The target is the nucleoside diphosphate kinase of Desulforapulum autotrophicum.

Target sequence: MERTLSIIKPDGVKKNLIGEVVKRFQDQGIHIAALKMMQLTQKQAQGFYAVHRERPFFNSLTEFMTSGPIVVMVLEGDDVIAKNRKLMGATNFKEAEEGTIRRDFATDIEKNVVHGSDAPETAAFEIGYFFNDMEIVG

Starting nanobody, numbered sequentially along the chain: QVQLVESGGGLVQAGGSLRLSCVVSGSFKDAYYIGWYRQAPGKQRELVAAISLGGTTYYVDSVKGRFTISKDNAKKTVYLQMNSLKPEDTADYFCNLEKYELPTPDVWGQGTQVTVSS

Folding the sequences together gives this model.
Amino acid sequence: MERTLSIIKPDGVKKNLIGEVVKRFQDQGIHIAALKMMQLTQKQAQGFYAVHRERPFFNSLTEFMTSGPIVVMVLEGDDVIAKNRKLMGATNFKEAEEGTIRRDFATDIEKNVVHGSDAPETAAFEIGYFFNDMEIVG
Amino acid sequence: QVQLVESGGGLVQAGGSLRLSCVVSGSFKDAYYIGWYRQAPGKQRELVAAISLGGTTYYVDSVKGRFTISKDNAKKTVYLQMNSLKPEDTADYFCNLEKYELPTPDVWGQGTQVTVSS
Repeated sequence: MERTLSIIKPDGVKKNLIGEVVKRFQDQGIHIAALKMMQLTQKQAQGFYAVHRERPFFNSLTEFMTSGPIVVMVLEGDDVIAKNRKLMGATNFKEAEEGTIRRDFATDIEKNVVHGSDAPETAAFEIGYFFNDMEIVG
Repeated sequence: QVQLVESGGGLVQAGGSLRLSCVVSGSFKDAYYIGWYRQAPGKQRELVAAISLGGTTYYVDSVKGRFTISKDNAKKTVYLQMNSLKPEDTADYFCNLEKYELPTPDVWGQGTQVTVSS
């Protein structure tokens, strides 16, 4: 039973896509084991993205992720890391496959609607960053 | 799998030009920027230039006006045109596929050596 972290980013929330994204997960048989809405502080965003501190995009990424509320979710299912990333589509929305979230709704490479963990070890870190065990209800 | 193979390095006199190529095999779907880094002996690797899949470019100040990064999507190739070369440009040059927001490691090529003689 694999888990991944999903985030609906500030642009996705602003575009009223919370329901659409949740529906696409459920249509694929993905179980949502935890879900909450939050406003990141700058320190919280910097901590989450600390591995990128030296990257040229670090400041714009943390400014973006604090620019409005987000929805964070724990997704659960077989191969759910890969399934979620397939549903999200490529980072460049113009190259994303038809029917993916980014192809349908993203308008920018950086403001790209959704985040999903890219590997099991990074999923474990990301889930623990946002949720304690009592908040993951299964 | 994504692999990067650099070519085009060599020995050149100061004031000369070289064109580096980075051929990308595999999918670009996680790519944010494809860039050139360089590392002189005993020094840390530093960014030189980068280009996004949408064509946005970035250059470090020391190469602005002298170096040009470009891409050919059909050939899956990123180029670094290096003009007005100086001895301080001597380094191993590495191609890098930079991922956006993703914590798994970037993809690096094996490097190509550029030597600029005075």

Every structure and binding outcome here comes from computation, and nothing has been measured.

Step 1 tries D30Q/E101V, removing acids from the nanobody's CDR1 and CDR3 loops. The variant should bind less tightly than the starting design, according to the prediction. Neither sequence settles into a reliable pose, so there are no contacts to explain the difference. The starting design remains the parent sequence, the best so far and the base for further mutations.

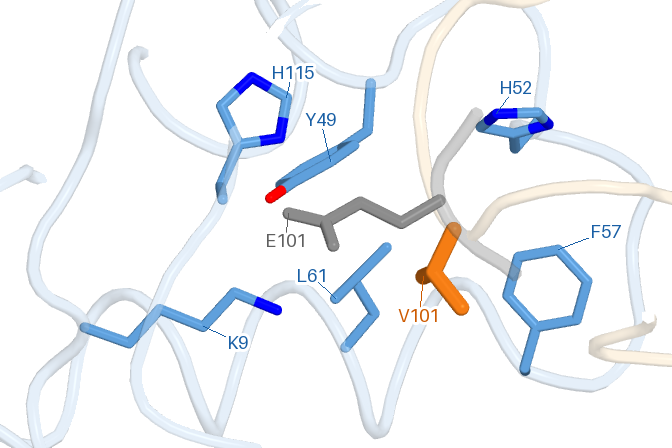
E101V near target K9, Y49 and H115, with the old side chain in gray, the new one in orange and target residues in blue. Each close-up shows one of several predicted models, with close polar atoms joined by dashes; the text goes by what most predictions agree on, which may be fewer bonds.

Step 2 makes P103L in CDR3, and the variant is predicted to gain affinity. A credible pose appears, with L103 resting against the target's F48, T122, F125 and E126. Leucine probably reaches into this partly aromatic patch as proline cannot, and it may also free the loop's backbone. The mutation carries forward.

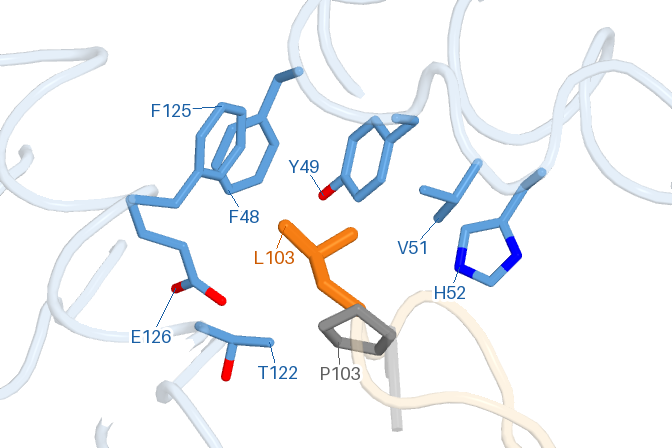
P103L beside target F48, T122, F125 and E126.

Step 3 is K99D, also in CDR3, which would seem to leave the computed affinity lower. The lysine forms a salt bridge with target D118, and with aspartate there the pose becomes uncertain. Reversing the charge plausibly turns attraction into repulsion, and K99 stays.

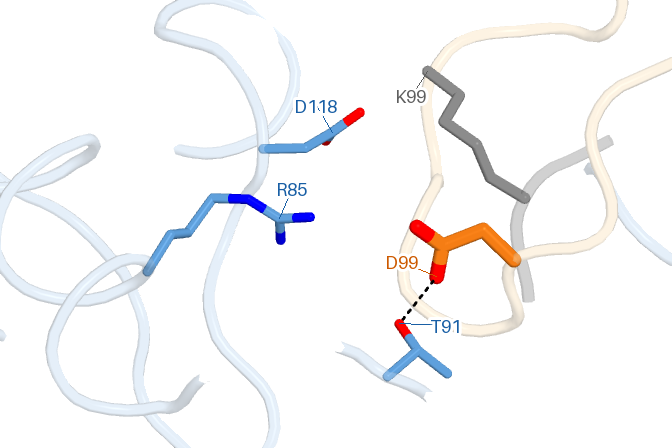
K99D with target R85, T91 and D118.

Step 4 pairs E98I/E101D in CDR3. Think of it as a predicted upgrade to binding. I98 gives up the glutamate's salt bridge with target R55 but still lies against R55 and F57. The shorter acid at 101 keeps the salt bridge with target K9 and hydrogen bonding to H115, while the nanobody's Y100 trades a hydrogen bond to target E110 for one to H52. Either mutation could be responsible, and both join the parent sequence.

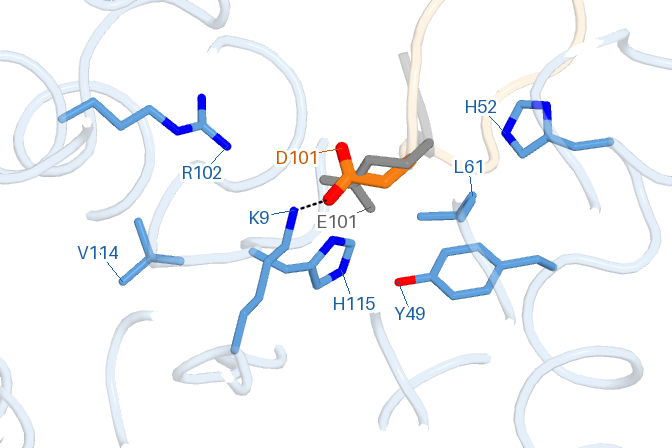
E101D among target K9, Y49, L61 and H115.

Step 5 puts proline back with L103P, and this variant is expected to bind far less tightly than the parent sequence. The leucine's contacts with target F48, T122, F125 and E126 go, along with any dependable pose. The changes at 98 and 101 apparently cannot make up for proline here, so L103 is retained.

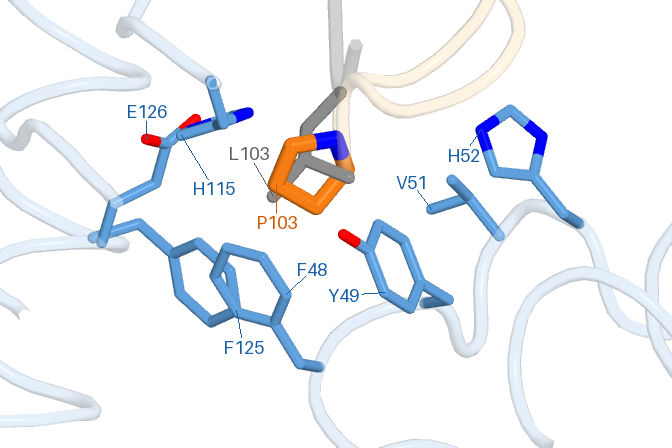
L103P near target F48, F125 and E126.

Step 6, T104E in CDR3, is predicted to lose affinity. Threonine sits against target D118 and hydrogen-bonds to it. Glutamate bonds to D118 only through its backbone and brings a like charge close, and the salt bridge from the nanobody's K99 to D118 disappears. Repulsion is a likely contributor, and the mutation is dropped.

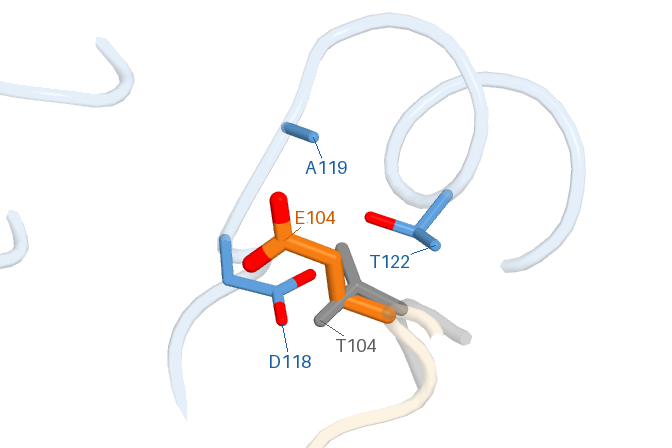
T104E with target D118, A119 and T122.

Step 7 tests Y58L in CDR2, which appears to leave the modelled affinity about where it was. The tyrosine leans on target P56, whereas leucine makes no lasting contact. That interaction seems dispensable, but with nothing gained the parent sequence keeps Y58.

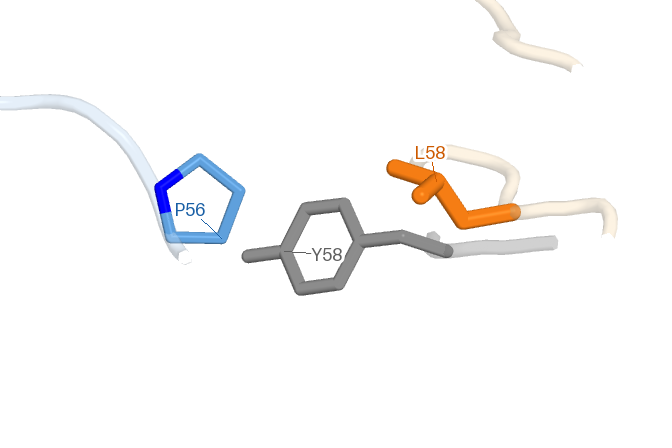
Y58L next to target P56.

Step 8 combines A31F/L102I, in CDR1 and CDR3. Think of the pair as roughly neutral for predicted binding. A31 only grazes target T91, and the larger phenylalanine finds no steady partner. I102 keeps the leucine's backbone hydrogen bond to target H52 and its contact with D118, but no longer touches R85. Gains and losses elsewhere, including the loss of the K99 salt bridge, may cancel out. Neither mutation is kept.

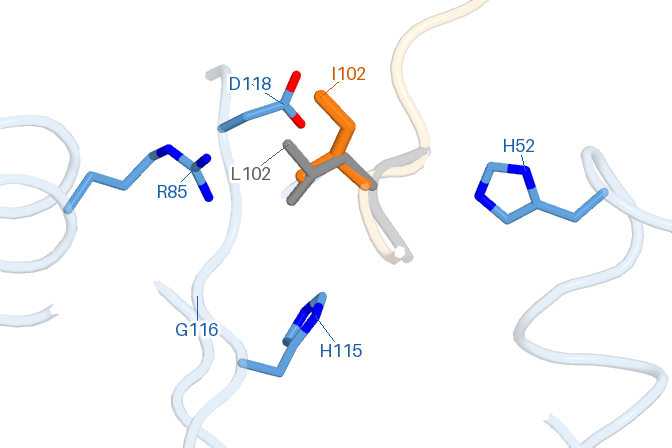
L102I with target H52, R85 and D118.

Step 9 tries T104H, which should bind less tightly than the parent sequence in the model. Histidine touches target D118 and A119 but, like glutamate, hydrogen-bonds to D118 only through its backbone, and again the K99 salt bridge goes. Since histidine is not acidic, repulsion cannot explain both results. A small side chain offering a hydroxyl seems to suit this spot, and T104 remains.

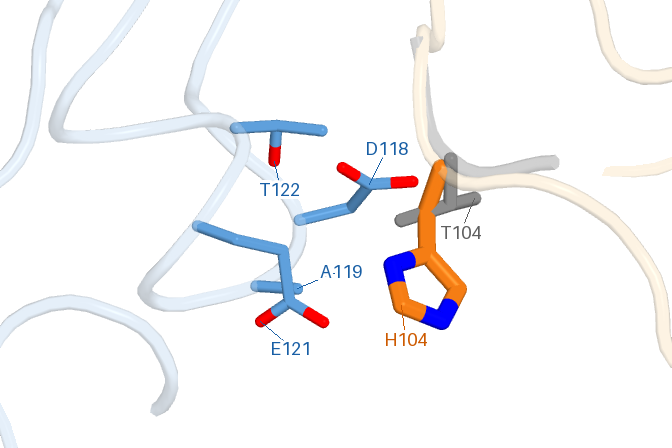
T104H beside target D118 and A119.

Step 10 makes I98M, and the prediction is that it will gain affinity. Methionine touches the same target residues as isoleucine, R55 and F57. Nearby, the nanobody's Y33 now meets target P56, and its Y100 hydrogen-bonds to the backbone of target E110. A flexible, unbranched side chain may let its neighbors settle, though those contacts also appear in variants that do not improve. M98 enters the parent sequence.

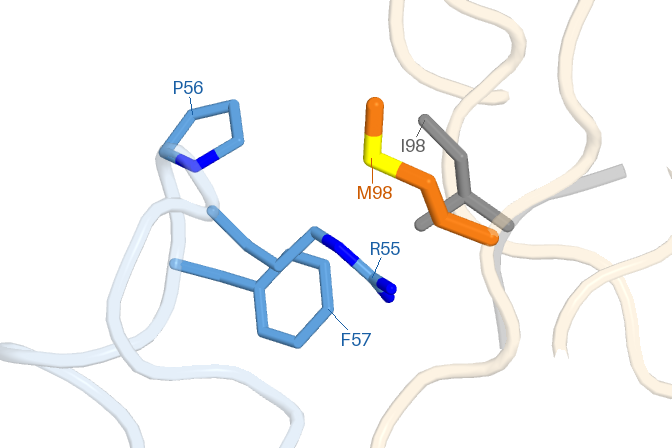
I98M against target R55, P56 and F57.

Step 11 is D106L in CDR3, and it would seem to leave the predicted affinity much lower. The aspartate forms a salt bridge with target R55 that leucine cannot make, and the variant has no trustworthy pose. This charge pair may matter all the more now that position 98 offers R55 no acid. D106 stays.

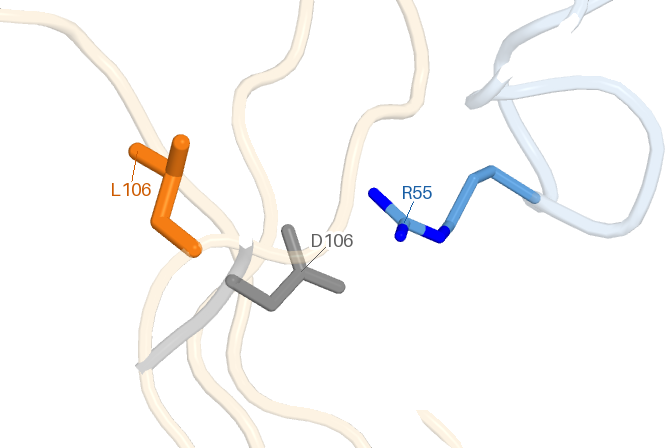
D106L near target R55, with the variant laid onto the earlier design's pose.

Step 12 brings together A50L/Y58D/L102T, the first two in CDR2. Think of the set as a large downgrade to computed binding. Position 50 only brushes target P56 before and after, and D58 loses the tyrosine's contact with it. T102 gains a hydrogen bond to target D118 but lets go of R85, and the nanobody's Y37 loses its hydrogen bond to target R55. Step 7 suggests that losing the contact at 58 is not enough alone, and the contacts single out no culprit. All three mutations are discarded.

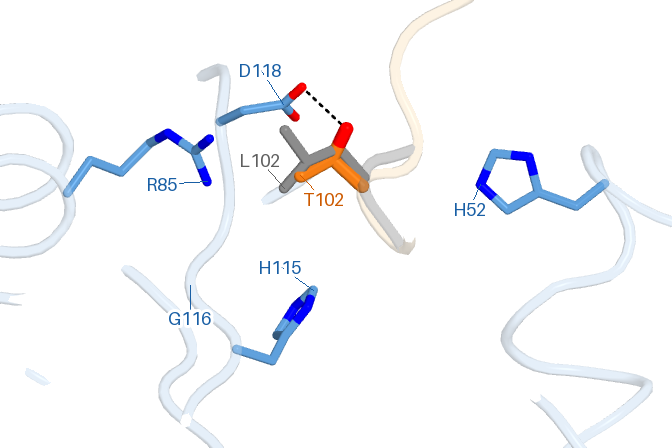
L102T with target H52, R85 and D118.

Step 13 tries G54E/L102Q/L103R, and the variant is expected to bind more tightly than the parent sequence. In CDR2, the new E54 reaches target I109, where glycine had no steady contact. Q102 hydrogen-bonds to target R85 and still touches D118. R103 covers much the same patch as leucine, adding a salt bridge with target E126 and hydrogen bonds to the F48 backbone and to D118.

Arginine looks well matched, with a greasy stem for the aromatic rings and a charged tip for the acid, but the credit cannot be divided among the mutations. All three carry forward, even though the salt bridge from K99 to target D118 is gone.

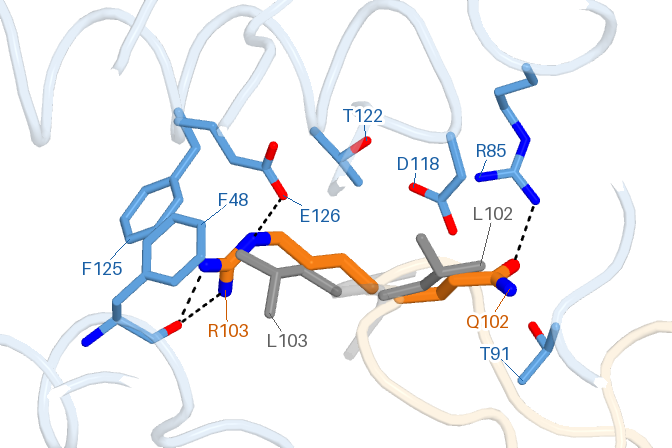
L103R and L102Q among target F48, R85, D118, F125 and E126.

Step 14, Q102S, is predicted to roughly keep the affinity of the parent sequence. Serine gives up the hydrogen bond to target R85 and makes one to D118, with its backbone bonding to H52. A few neighboring hydrogen bonds also lapse. The bond to R85 therefore looks replaceable, though Q102 is kept.

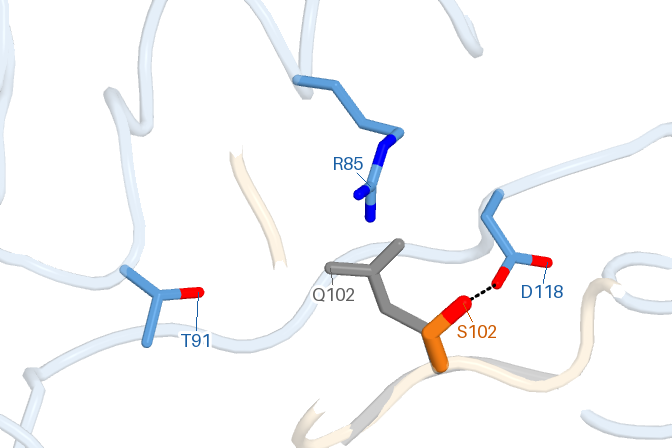
Q102S with target R85, T91 and D118.

Step 15 makes Y33F in CDR1, which seems to leave the computed affinity essentially unchanged. Both rings lie against target P56 and F57, suggesting that the hydroxyl adds little. The parent sequence keeps its tyrosine.

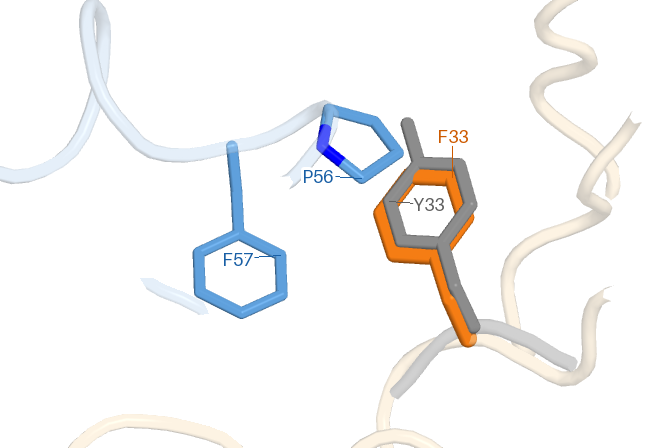
Y33F against target P56 and F57.

Step 16 is F28N, also in CDR1. Think of it as an upgrade to modelled binding. Neither residue holds a contact with the target, and the only other change is that the nanobody's L53 stops touching target N92. The contacts do not explain the gain, although an effect on loop shape is possible. N28 is carried forward.

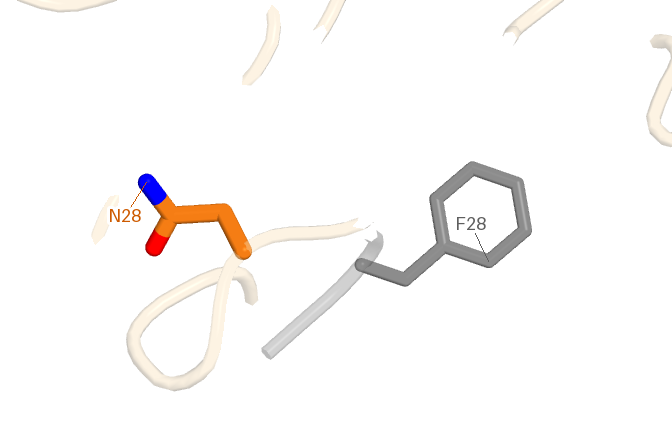
F28N, with the old binder laid onto the new pose and no target residue close enough to draw.

Step 17 pairs Y32R/R103H, in CDR1 and CDR3, and the prediction says it should bind far less tightly than the parent sequence. The pose shifts. R32 forms a salt bridge with target E110 and still touches F57, but loses the tyrosine's snug contact with I109 and E110. H103 leaves target F48, T122, F125 and E126 for D118 and A119. Emptying that patch echoes the proline results, though the change at 32 may share the blame. Neither mutation is adopted.

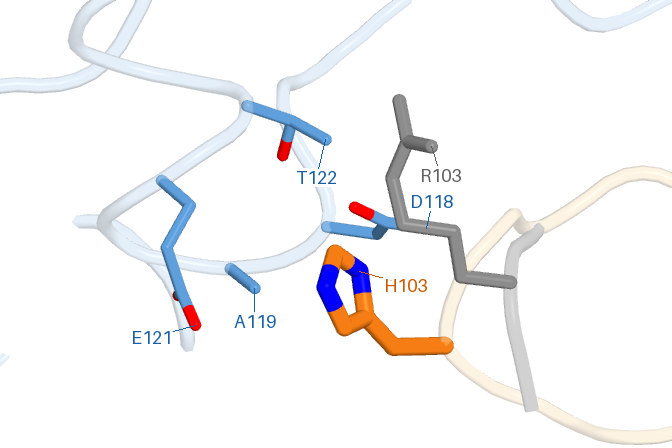
R103H near target D118, A119 and T122, with the old binder laid onto the new pose.

Step 18 tries Y32L/Y100D/D101E, which is predicted to lose a great deal of affinity. L32 keeps the tyrosine's neighbors but not its hydrogen bond to target E110. D100 still touches target F57 but loses L61, T91 and E110. E101 abandons target K9, Y49 and H115, pairing with R85 and coming close to the like charge of D118. Glutamate occupied the K9 site in earlier designs, so its displacement may follow from losing the ring at 100, although no variant tests that alone. The parent sequence stands.

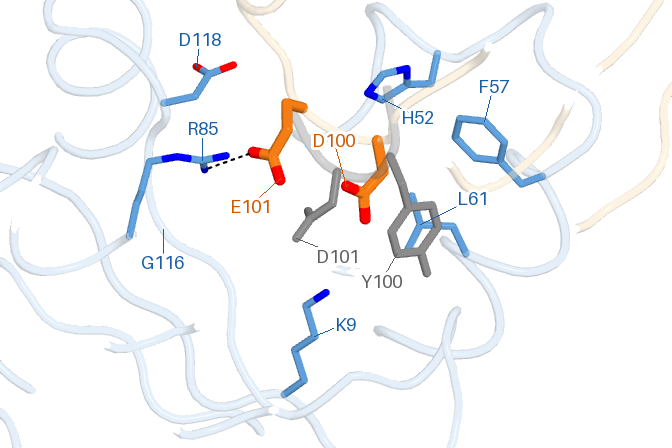
D101E and Y100D with target K9, F57, L61, R85 and D118.

The best design overall comes from step 16 and differs from the start by F28N/G54E/E98M/E101D/L102Q/P103R. It has a confidently modelled interface and is predicted to bind far better than the starting nanobody.

Its sequence is: QVQLVESGGGLVQAGGSLRLSCVVSGSNKDAYYIGWYRQAPGKQRELVAAISLEGTTYYVDSVKGRFTISKDNAKKTVYLQMNSLKPEDTADYFCNLMKYDQRTPDVWGQGTQVTVSS

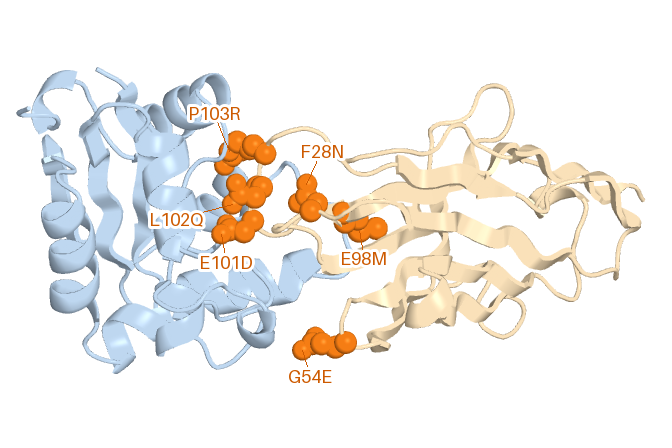
The final complex, with the target in pale blue, the nanobody in pale orange and the side chains that differ from the start as orange spheres.

For this target, the predictions favor an interface carried by CDR3. Position 103 wants a side chain that reaches the target's F48, T122, F125 and E126: leucine serves, and arginine adds a salt bridge. Position 104 favors threonine against target D118, and 106 an acid facing target R55. At 98, methionine does better than isoleucine beside that same arginine. The best design also places an acid at 101 against target K9, Y49 and H115, and tyrosines at 32 and 100 around target F57 and E110, though these were only changed alongside other mutations.

There is more freedom at nanobody positions 33, 58 and 102, where some substitutions are neutral, and asparagine is favored over phenylalanine at 28 for no visible reason. The predictions argue against proline at 103, acids at 99 or 104 near target D118, histidine at 104, and removing the charge at 106. They also advise caution with any combination that pulls 103 off its patch or strips the rings from 32 and 100.